# Mutating a nanobody against a VbhA domain protein

The target is an antitoxin VbhA domain-containing protein from Deinococcus.

Target sequence: MTTLDEQLRAQTEAGVVEAGAREKRRKMVRSVAHSSAMEGMPLGQDMRTMLDAYADGTMTTAEIQARLEAKYRR

Starting nanobody, numbered sequentially rather than by an antibody scheme: QVQLVESGGGLVRTGGSLRLSCAASGSISGILAYKWYRQAPGLQREWIATINNDGRTRYASSVEGRFTGSRENEETVYLYLNNLEPEDTAVYYCEVFMLGSGESYWGQGTQVTVSS

The predicted pose of the binder on its target:
């Protein structure tokens, strides 16, 4: 086994771990969307876009909160 | 780790008004909505209001038109209770579902008592 083989195996394992984390985030987003719809407040497009980015791992909860504060100032 | 503290409950006469507060502390960036519930003695906990961080609100039919929720900032929401009736007597709770942890967090509750 060479260093290249070890590197490929590590990259494969990292990909599996990220896929698991992504699926957990997707499940949470679906739960939020379902709950909101059942309350008669389906998610607006802006919120849906941010939650999809969160599920993909391209946006954190801190970034979502910052955008909400900027858009819906109090 | 988030902590919620409700306050503002008390004794009021029928027709009176109160303002409840829910204050969140700790890691709050995953909070997308605050929900208000109440529980009268011997009854099940009842959802009464949702205050979304996107500015929208929704109310249970039993309180719509009398109760108004508002968000002061990312850490604090209010519930204005107007035209109170004895049937509104309950412990009022706030709750959040935390995106990230996937858990719900509840405050200790604040007692509202409405006398005739």
């Amino acid at each position: 086994m060479t260093t290249l083989d070890e590197q490929l195996r590590a990259q494969t394992e990292a990909g599996v771990v990220e896929a698991g984390a992504r699926e957990k985030r997707r499940k949470m987003v679906r739960s939020v969307a379902h709950s909101s719809a059942m309350e008669g407040m389906p998610l607006g497009q802006d919120m849906r876009t941010m939650l999809d980015a969160y599920a993909d791992g391209t946006m954190t909860t801190a970034e979502i909160q910052a955008r909400l504060e900027a858009k819906y100032r109090r | 780790q988030v902590q919620l503290v409700e306050s503002g409950g008390g004794l009021v006469r029928t027709g009176g008004s109160l303002r409840l507060s829910c204050a969140a502390s700790g890691s709050i960036s995953g909070i997308l909505a605050y929900k208000w519930y109440r529980q009268a003695p011997g009854l099940q906990r009842e959802w009464i209001a949702t205050i979304n961080n996107d500015g929208r609100t929704r109310y249970a039919s039993s309180v719509e038109g009398r109760f108004t929720g508002s968000r002061e900032n990312e850490e604090t929401v209010y519930l204005y209770l107007n035209n109170l009736e004895p049937e509104d007597t309950a412990v009022y709770y706030c709750e959040v579902f935390m995106l990230g942890s996937g858990e719900s967090y509840w405050g200790q509750g604040t007692q509202v008592t409405v006398s005739s």

All structures and binding outcomes here come from computation, and none has been measured.

## Step 1: T50S, R56Y and R58Y

Problem: What happens when the binder's CDR2 takes T50S, R56Y and R58Y together?

Solution: Binding is predicted to weaken, so the starting design remains the parent. Binder Thr50 hydrogen-bonds to target Glu39, while the arginines bond to the target backbone at Glu39, Met41 and Pro42. Rigid tyrosines may fit this loop poorly, but the variant cannot be placed reliably enough to tell.

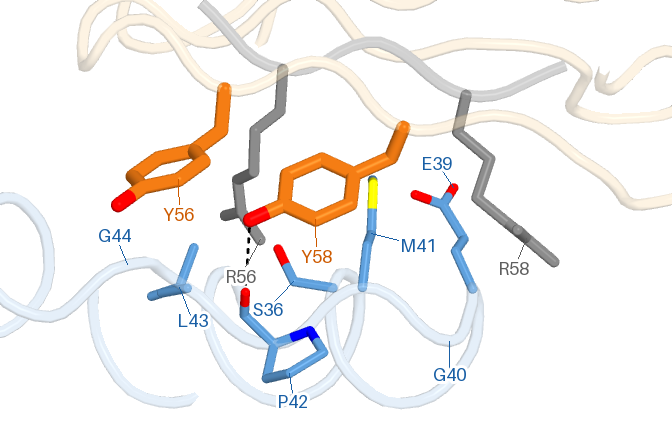
R58Y and R56Y near target Glu39, Met41 and Pro42, with old side chains gray, new ones orange and target residues blue. The close-ups each come from a single predicted structure, whose polar contacts are dashed; the discussion ignores those that don't recur across predictions.

## Step 2: N53S and G102N

Problem: How does N53S in CDR2 fare alongside G102N in CDR3?

Solution: The pair makes a poorer predicted binder and is dropped. In the parent, Asn53 hydrogen-bonds to target Gln65, and Gly102 only grazes target Met28. Serine may be too short to reach the target, though the new contacts are uncertain.

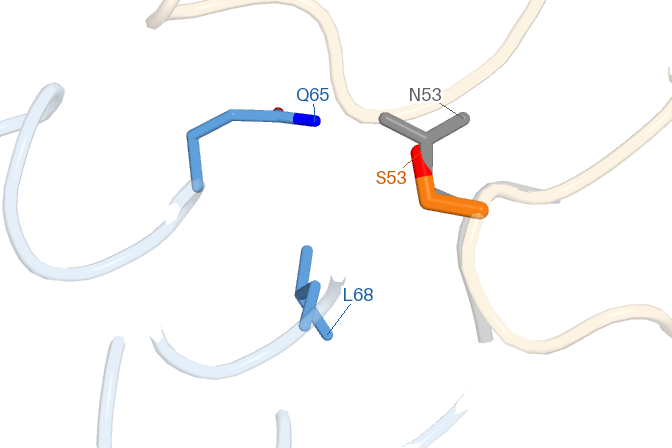
N53S beside target Gln65 and Leu68.

## Step 3: R58K

Problem: R58K keeps a positive charge in CDR2. Does the exchange matter?

Solution: It is predicted to strengthen binding, and it is carried forward. Binder Arg58 hydrogen-bonds to the backbone of target Glu39 and rests on Gly40 and Met41. Lysine gives up that bond and lies against Glu39 and Met41. The slimmer side chain may suit this loop well enough to outweigh a lost hydrogen bond.

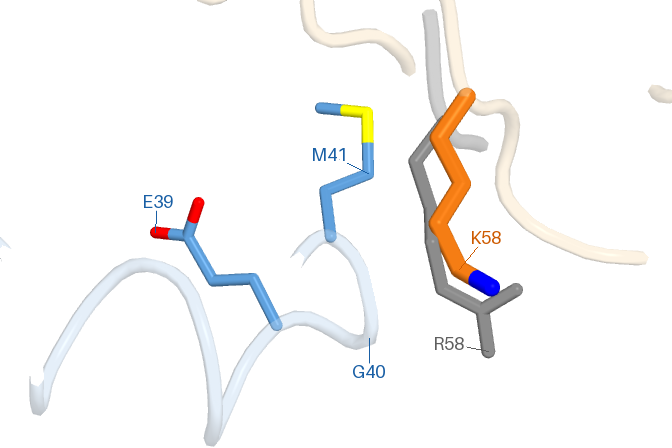
R58K beside target Glu39, Gly40 and Met41.

## Step 4: G30R and R56Y

Problem: What follows from G30R in CDR1 with R56Y in CDR2?

Solution: The result is a large predicted loss, and the parent stays. Binder Gly30 skims target Thr61, while Arg56 leans on target Met41 and bonds to the Pro42 backbone. No dependable complex emerges for the variant. Arginine might crowd CDR1, or tyrosine might forfeit the backbone bond.

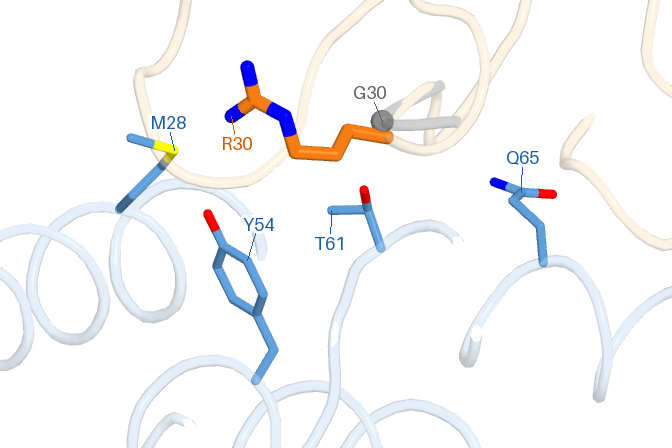
G30R, laid onto the parent's pose, near target Met28, Tyr54, Thr61 and Gln65.

## Step 5: S29T

Problem: S29T adds a methyl group in CDR1. What does it do?

Solution: By the model, this variant is less likely to bind, so serine stays. Threonine keeps the hydrogen bond to target Thr61 and the packing against Thr61 and Ala62. However, target Gln65 loses its bonds to binder Asn53 and to the binder backbone at positions 29 and 31. The branched side chain may shift the loop, and a new bond from binder Lys35 to target Ser35 apparently does not compensate.

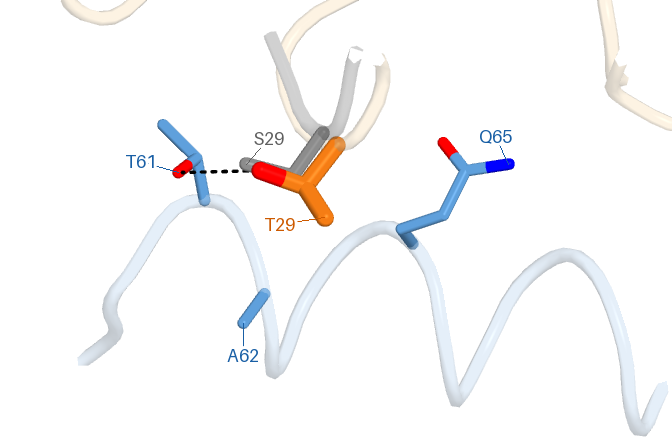
S29T beside target Thr61, Ala62 and Gln65.

## Step 6: R56Q and L99F

Problem: What if R56Q in CDR2 accompanies L99F in CDR3?

Solution: Predicted binding weakens sharply, and neither mutation is kept. Binder Leu99 nestles among target Met28, Tyr54 and Thr61, where a phenyl ring may be too bulky. Glutamine may also fall short of the target Pro42 backbone that Arg56 reaches. Without a trustworthy pose, both explanations remain open.

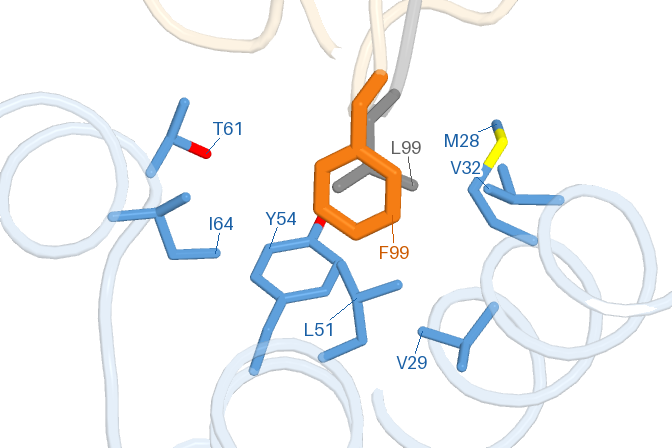
L99F among target Met28, Val32, Leu51, Tyr54 and Thr61.

## Step 7: S29G and F97V

Problem: S29G in CDR1 and F97V in CDR3 both reduce side-chain size. How does the design respond?

Solution: It becomes a far poorer predicted binder and is set aside. Glycine lacks the hydroxyl that binder Ser29 offers target Thr61, and valine has less reach than Phe97 toward target Val32. The variant's placement is unresolved, and the two effects cannot be separated.

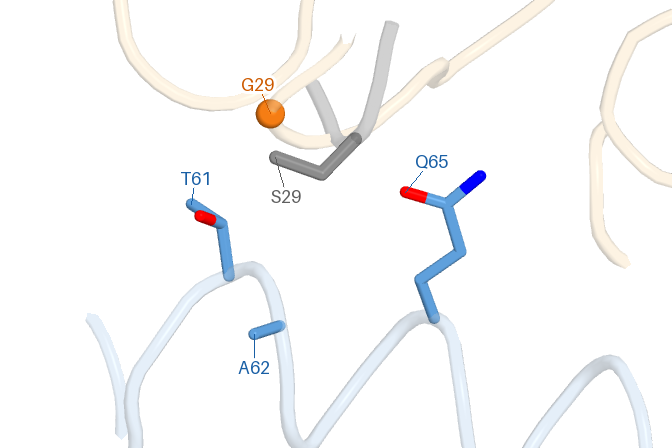
S29G near target Thr61, Ala62 and Gln65.

## Step 8: N52P and G100N

Problem: What comes of N52P in CDR2 with G100N in CDR3?

Solution: The model makes binding much less likely, so the parent stands. Binder Asn52 rests on target Met41, and Gly100 lightly touches target Met28 and Tyr54. Adding proline and removing glycine both restrict the backbone, which could distort the loops, but there is no reliable structure to confirm it.

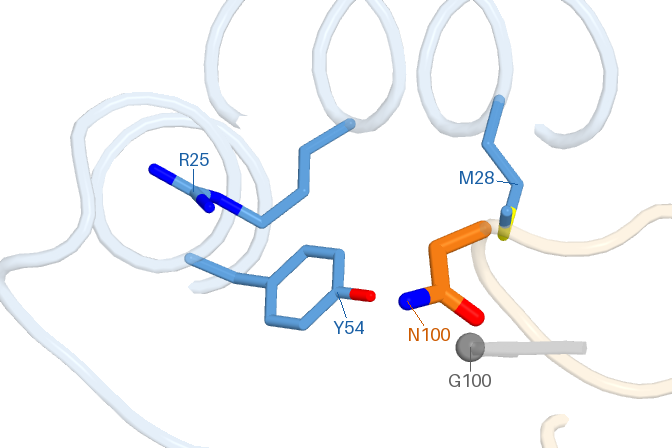
G100N, laid onto the parent's pose, near target Arg25, Met28 and Tyr54.

## Step 9: S29A

Problem: How does S29A alone, in CDR1, compare with the parent?

Solution: It is a predicted loss and is not kept. Alanine still sits against target Thr61 and Ala62, but the hydrogen bond to Thr61 disappears, as do the binder's bonds to target Gln65. Together with step 5, this suggests that position 29 prefers a hydroxyl on a small, unbranched side chain.

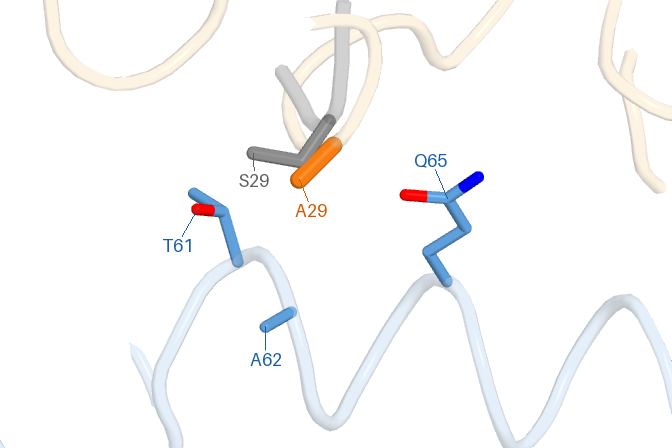
S29A beside target Thr61, Ala62 and Gln65.

## Step 10: N52D and R56K

Problem: Which way do N52D and R56K, both in CDR2, move binding?

Solution: They are predicted to weaken it, and the parent is unchanged. Aspartate keeps the contact with target Met41, but lysine hardly reaches Met41 and loses the bond to the Pro42 backbone. The binder also loses its bonds to target Gln65 and the packing of Asp54 on target Tyr72. Binder Leu32 and Asn53 now touch target Met47, and Asn53 gains a backbone bond with Tyr72, but these seem insufficient.

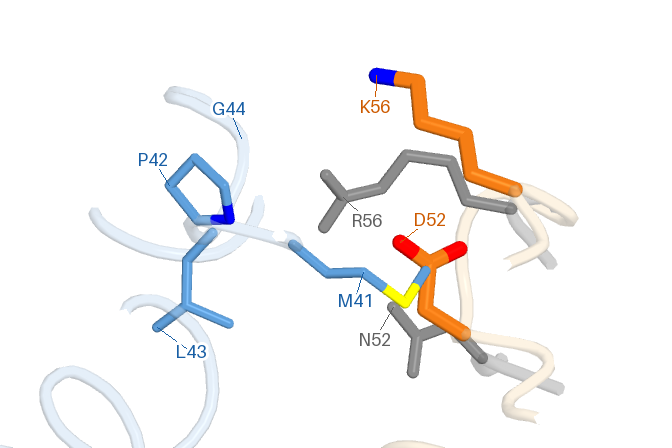
R56K and N52D along target Met41, Pro42, Leu43 and Gly44.

## Step 11: N53Y and F97G

Problem: N53Y adds a ring to CDR2, and F97G removes one from CDR3. What is the balance?

Solution: It is a predicted gain, and both mutations enter the parent. Binder Tyr53 trades the bond to target Gln65 for one to the Gly44 backbone, and lies against target Met47, Leu68 and Tyr72. Tyrosine suits such a site, with a ring for the nonpolar patch and a hydroxyl for the backbone.

Binder Leu32 also gains target Met47, and Leu99 gains target Leu51. Meanwhile, position 97 lets go of target Val32, CDR1 loses its backbone bonds to Gln65, and binder Arg71 loses a salt bridge to target Glu69. The new packing plausibly outweighs these losses, although neither mutation is tested alone.

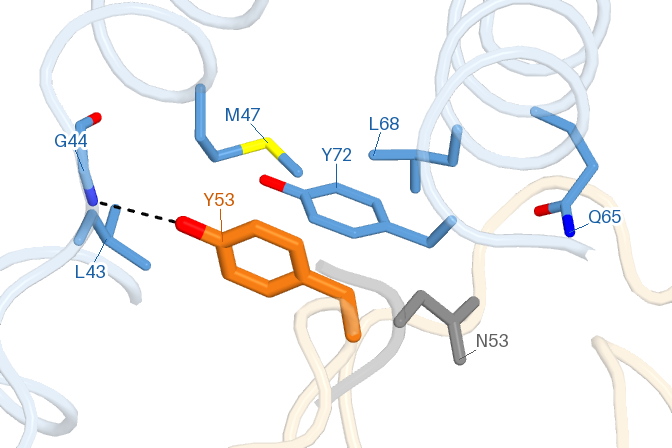
N53Y among target Gly44, Met47, Gln65, Leu68 and Tyr72.

## Step 12: K35N and G102Y

Problem: What is the effect of K35N in CDR1 with G102Y in CDR3?

Solution: Predicted binding falls steeply, and both are discarded. Neutral asparagine cannot make the salt bridge from binder Lys35 to target Glu39, and tyrosine adds bulk where Gly102 just brushes target Met28. The lost charge pair is a plausible cause, though the model settles on no clear arrangement.

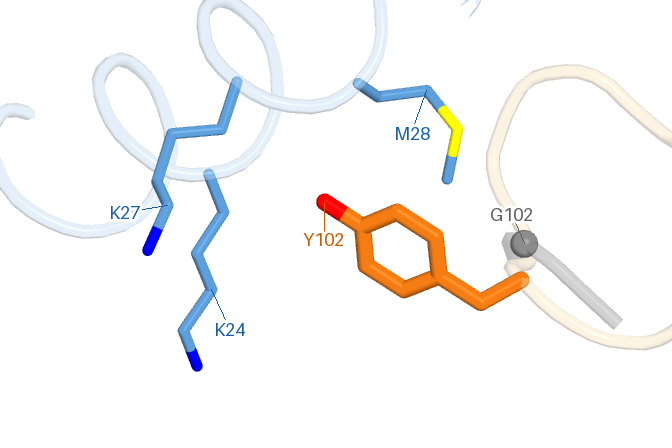
G102Y near target Lys24, Lys27 and Met28.

## Step 13: Y53N and K58R

Problem: Y53N and K58R restore the starting CDR2. How does that fare now?

Solution: The variant is a much poorer predicted binder, so the parent holds. It gives up the ring that covers target Met47, Leu68 and Tyr72, and the lysine beside target Glu39 and Met41. Its own contacts are uncertain, but with neither Tyr53 nor Phe97, the binder may bury too little nonpolar surface.

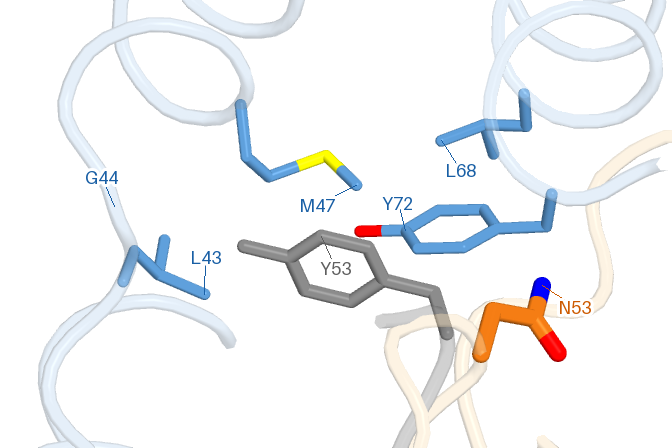
Y53N near target Gly44, Met47, Leu68 and Tyr72.

## Step 14: I28T, K35R and K58A

Problem: What do I28T and K35R in CDR1 do together with K58A in CDR2?

Solution: They make a better predicted binder, which becomes the parent. Binder Arg35 keeps the salt bridge to target Glu39, and Ala58 still touches Glu39 and Met41. Binder Thr50 and framework Trp47 now close against Glu39, with Thr50 adding a hydrogen bond. Perhaps the smaller alanine lets them surround the glutamate, but the credit cannot be divided. Binder Thr28, like isoleucine, scarcely meets target Gln65, and Ser29 loses contact with target Ala62.

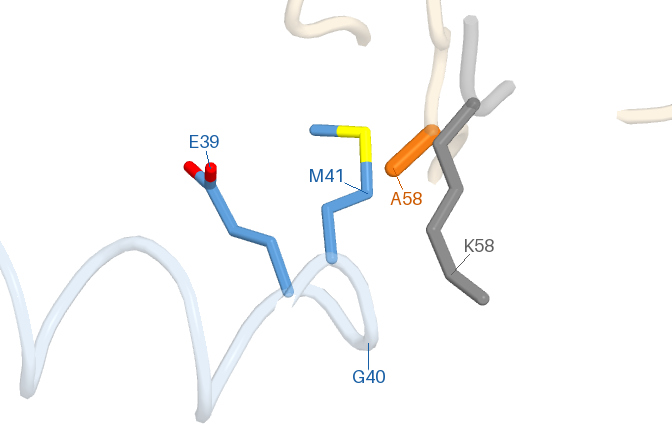
K58A beside target Glu39, Gly40 and Met41.

## Step 15: R35K, T57I and A58R

Problem: What if CDR1 takes R35K while CDR2 takes T57I and A58R?

Solution: Binding is less likely by the model, and none is retained. Binder Lys35 still pairs with target Glu39, and position 57 stays marginal to target Met41. Binder Arg58 touches Met41 but not Glu39, and Trp47 and Thr50 lose their hold on that glutamate. The packing around the salt bridge therefore seems to matter too.

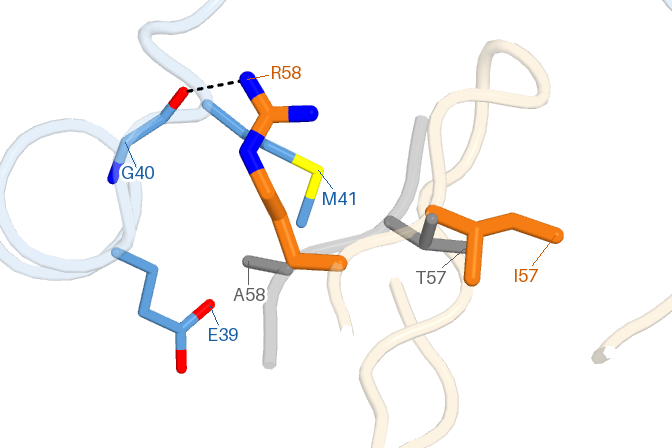
A58R and T57I near target Glu39, Gly40 and Met41.

## Step 16: I31S and G100R

Problem: How does the design take I31S in CDR1 with G100R in CDR3?

Solution: The predicted loss is large, and the parent stays. Binder Ile31 only brushes target Gln65, whereas the Gly100 backbone hydrogen-bonds to target Tyr54. Arginine might prevent that close approach, or serine might remove support within CDR1. The variant has no convincing pose to decide between them.

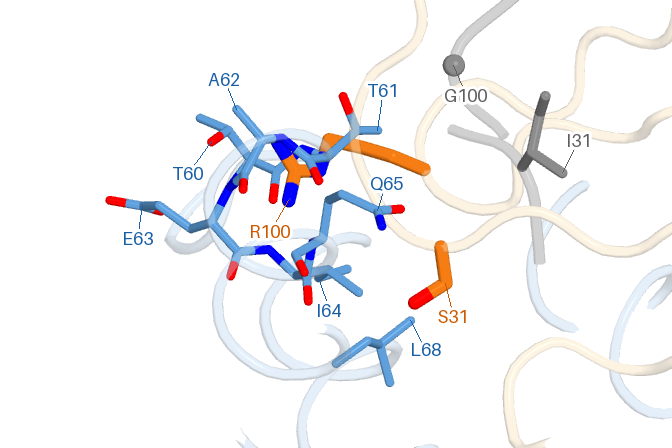
G100R and I31S, laid onto the parent's pose, with target Thr61, Ile64, Gln65 and Leu68.

## Step 17: Y53N, D54E and A58R

Problem: Where do Y53N, D54E and A58R, all in CDR2, leave the design?

Solution: They are predicted to weaken binding greatly and are dropped. In the parent, Tyr53 and Asp54 both lie against target Tyr72, and Ala58 sits by target Glu39 and Met41. The new geometry is uncertain, but as in step 13, losing the ring while restoring Arg58 appears costly.

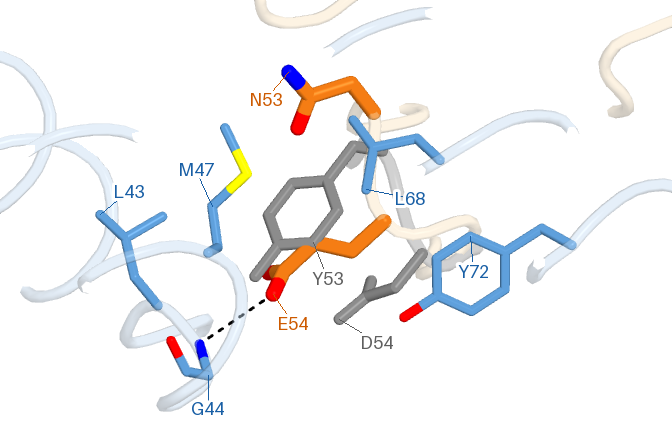
Y53N and D54E near target Gly44, Met47, Leu68 and Tyr72.

## Step 18: N52L and G97F

Problem: What results from N52L in CDR2 with G97F in CDR3?

Solution: The pair is predicted to strengthen binding and is kept. Binder Leu52 gives up asparagine's hydrogen bond to target Ser36 but stays against Met41, a fitting nonpolar partner. Binder Phe97 regains target Val32, and Leu32 regains target Leu51. Better hydrophobic packing probably explains the gain, though either mutation could supply most of it.

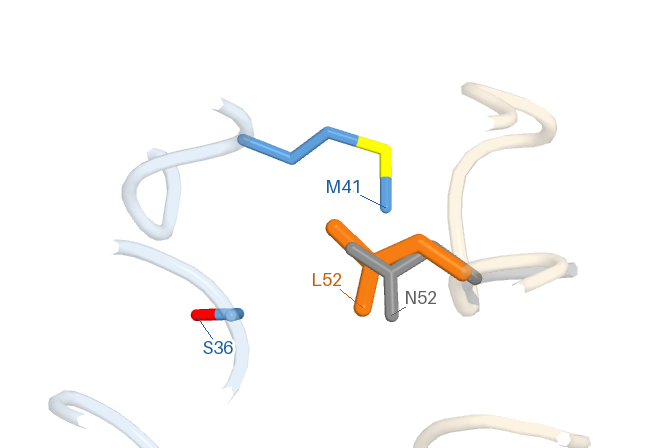
N52L beside target Ser36 and Met41.

## What this target wants from a binder

The best design comes from step 18. It carries I28T, K35R, N52L, N53Y and R58A, has a confidently modelled interface, and is a far better predicted binder than the start.

Final sequence: QVQLVESGGGLVRTGGSLRLSCAASGSTSGILAYRWYRQAPGLQREWIATILYDGRTAYASSVEGRFTGSRENEETVYLYLNNLEPEDTAVYYCEVFMLGSGESYWGQGTQVTVSS

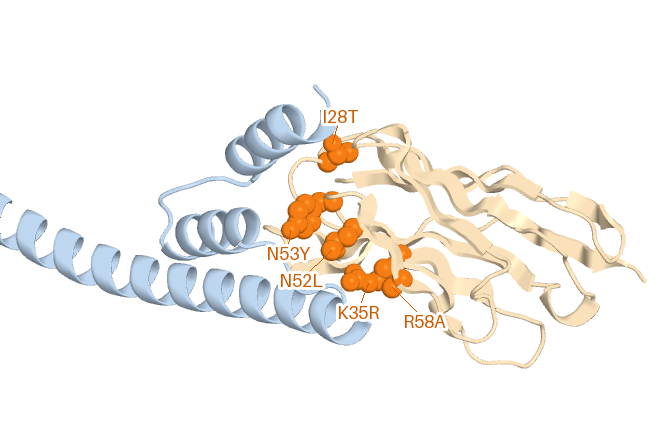
The whole final complex, with the target pale blue, the binder pale orange and side chains that differ from the start as orange spheres.

The predictions favor nonpolar packing supported by well-placed polar groups. In CDR2, that means tyrosine at 53, covering target Met47, Leu68 and Tyr72 while bonding to the Gly44 backbone. Leucine at 52 lies on target Met41, and arginine at 56 reaches the Pro42 backbone. Around target Glu39, the favored combination is a positive arginine at 35, a small alanine at 58, and binder Trp47 and Thr50.

Along the target's helices, the predictions favor serine at 29 for target Thr61, hydrophobic side chains at binder positions 32, 97 and 99, and glycine at 100 beside target Tyr54.

They disfavor threonine or alanine at 29 and arginine at 58. On the less direct evidence of combined mutations, they also argue against removing the charge at 35, replacing Tyr53 or Arg56, and adding bulk at binder positions 30, 99, 100 or 102.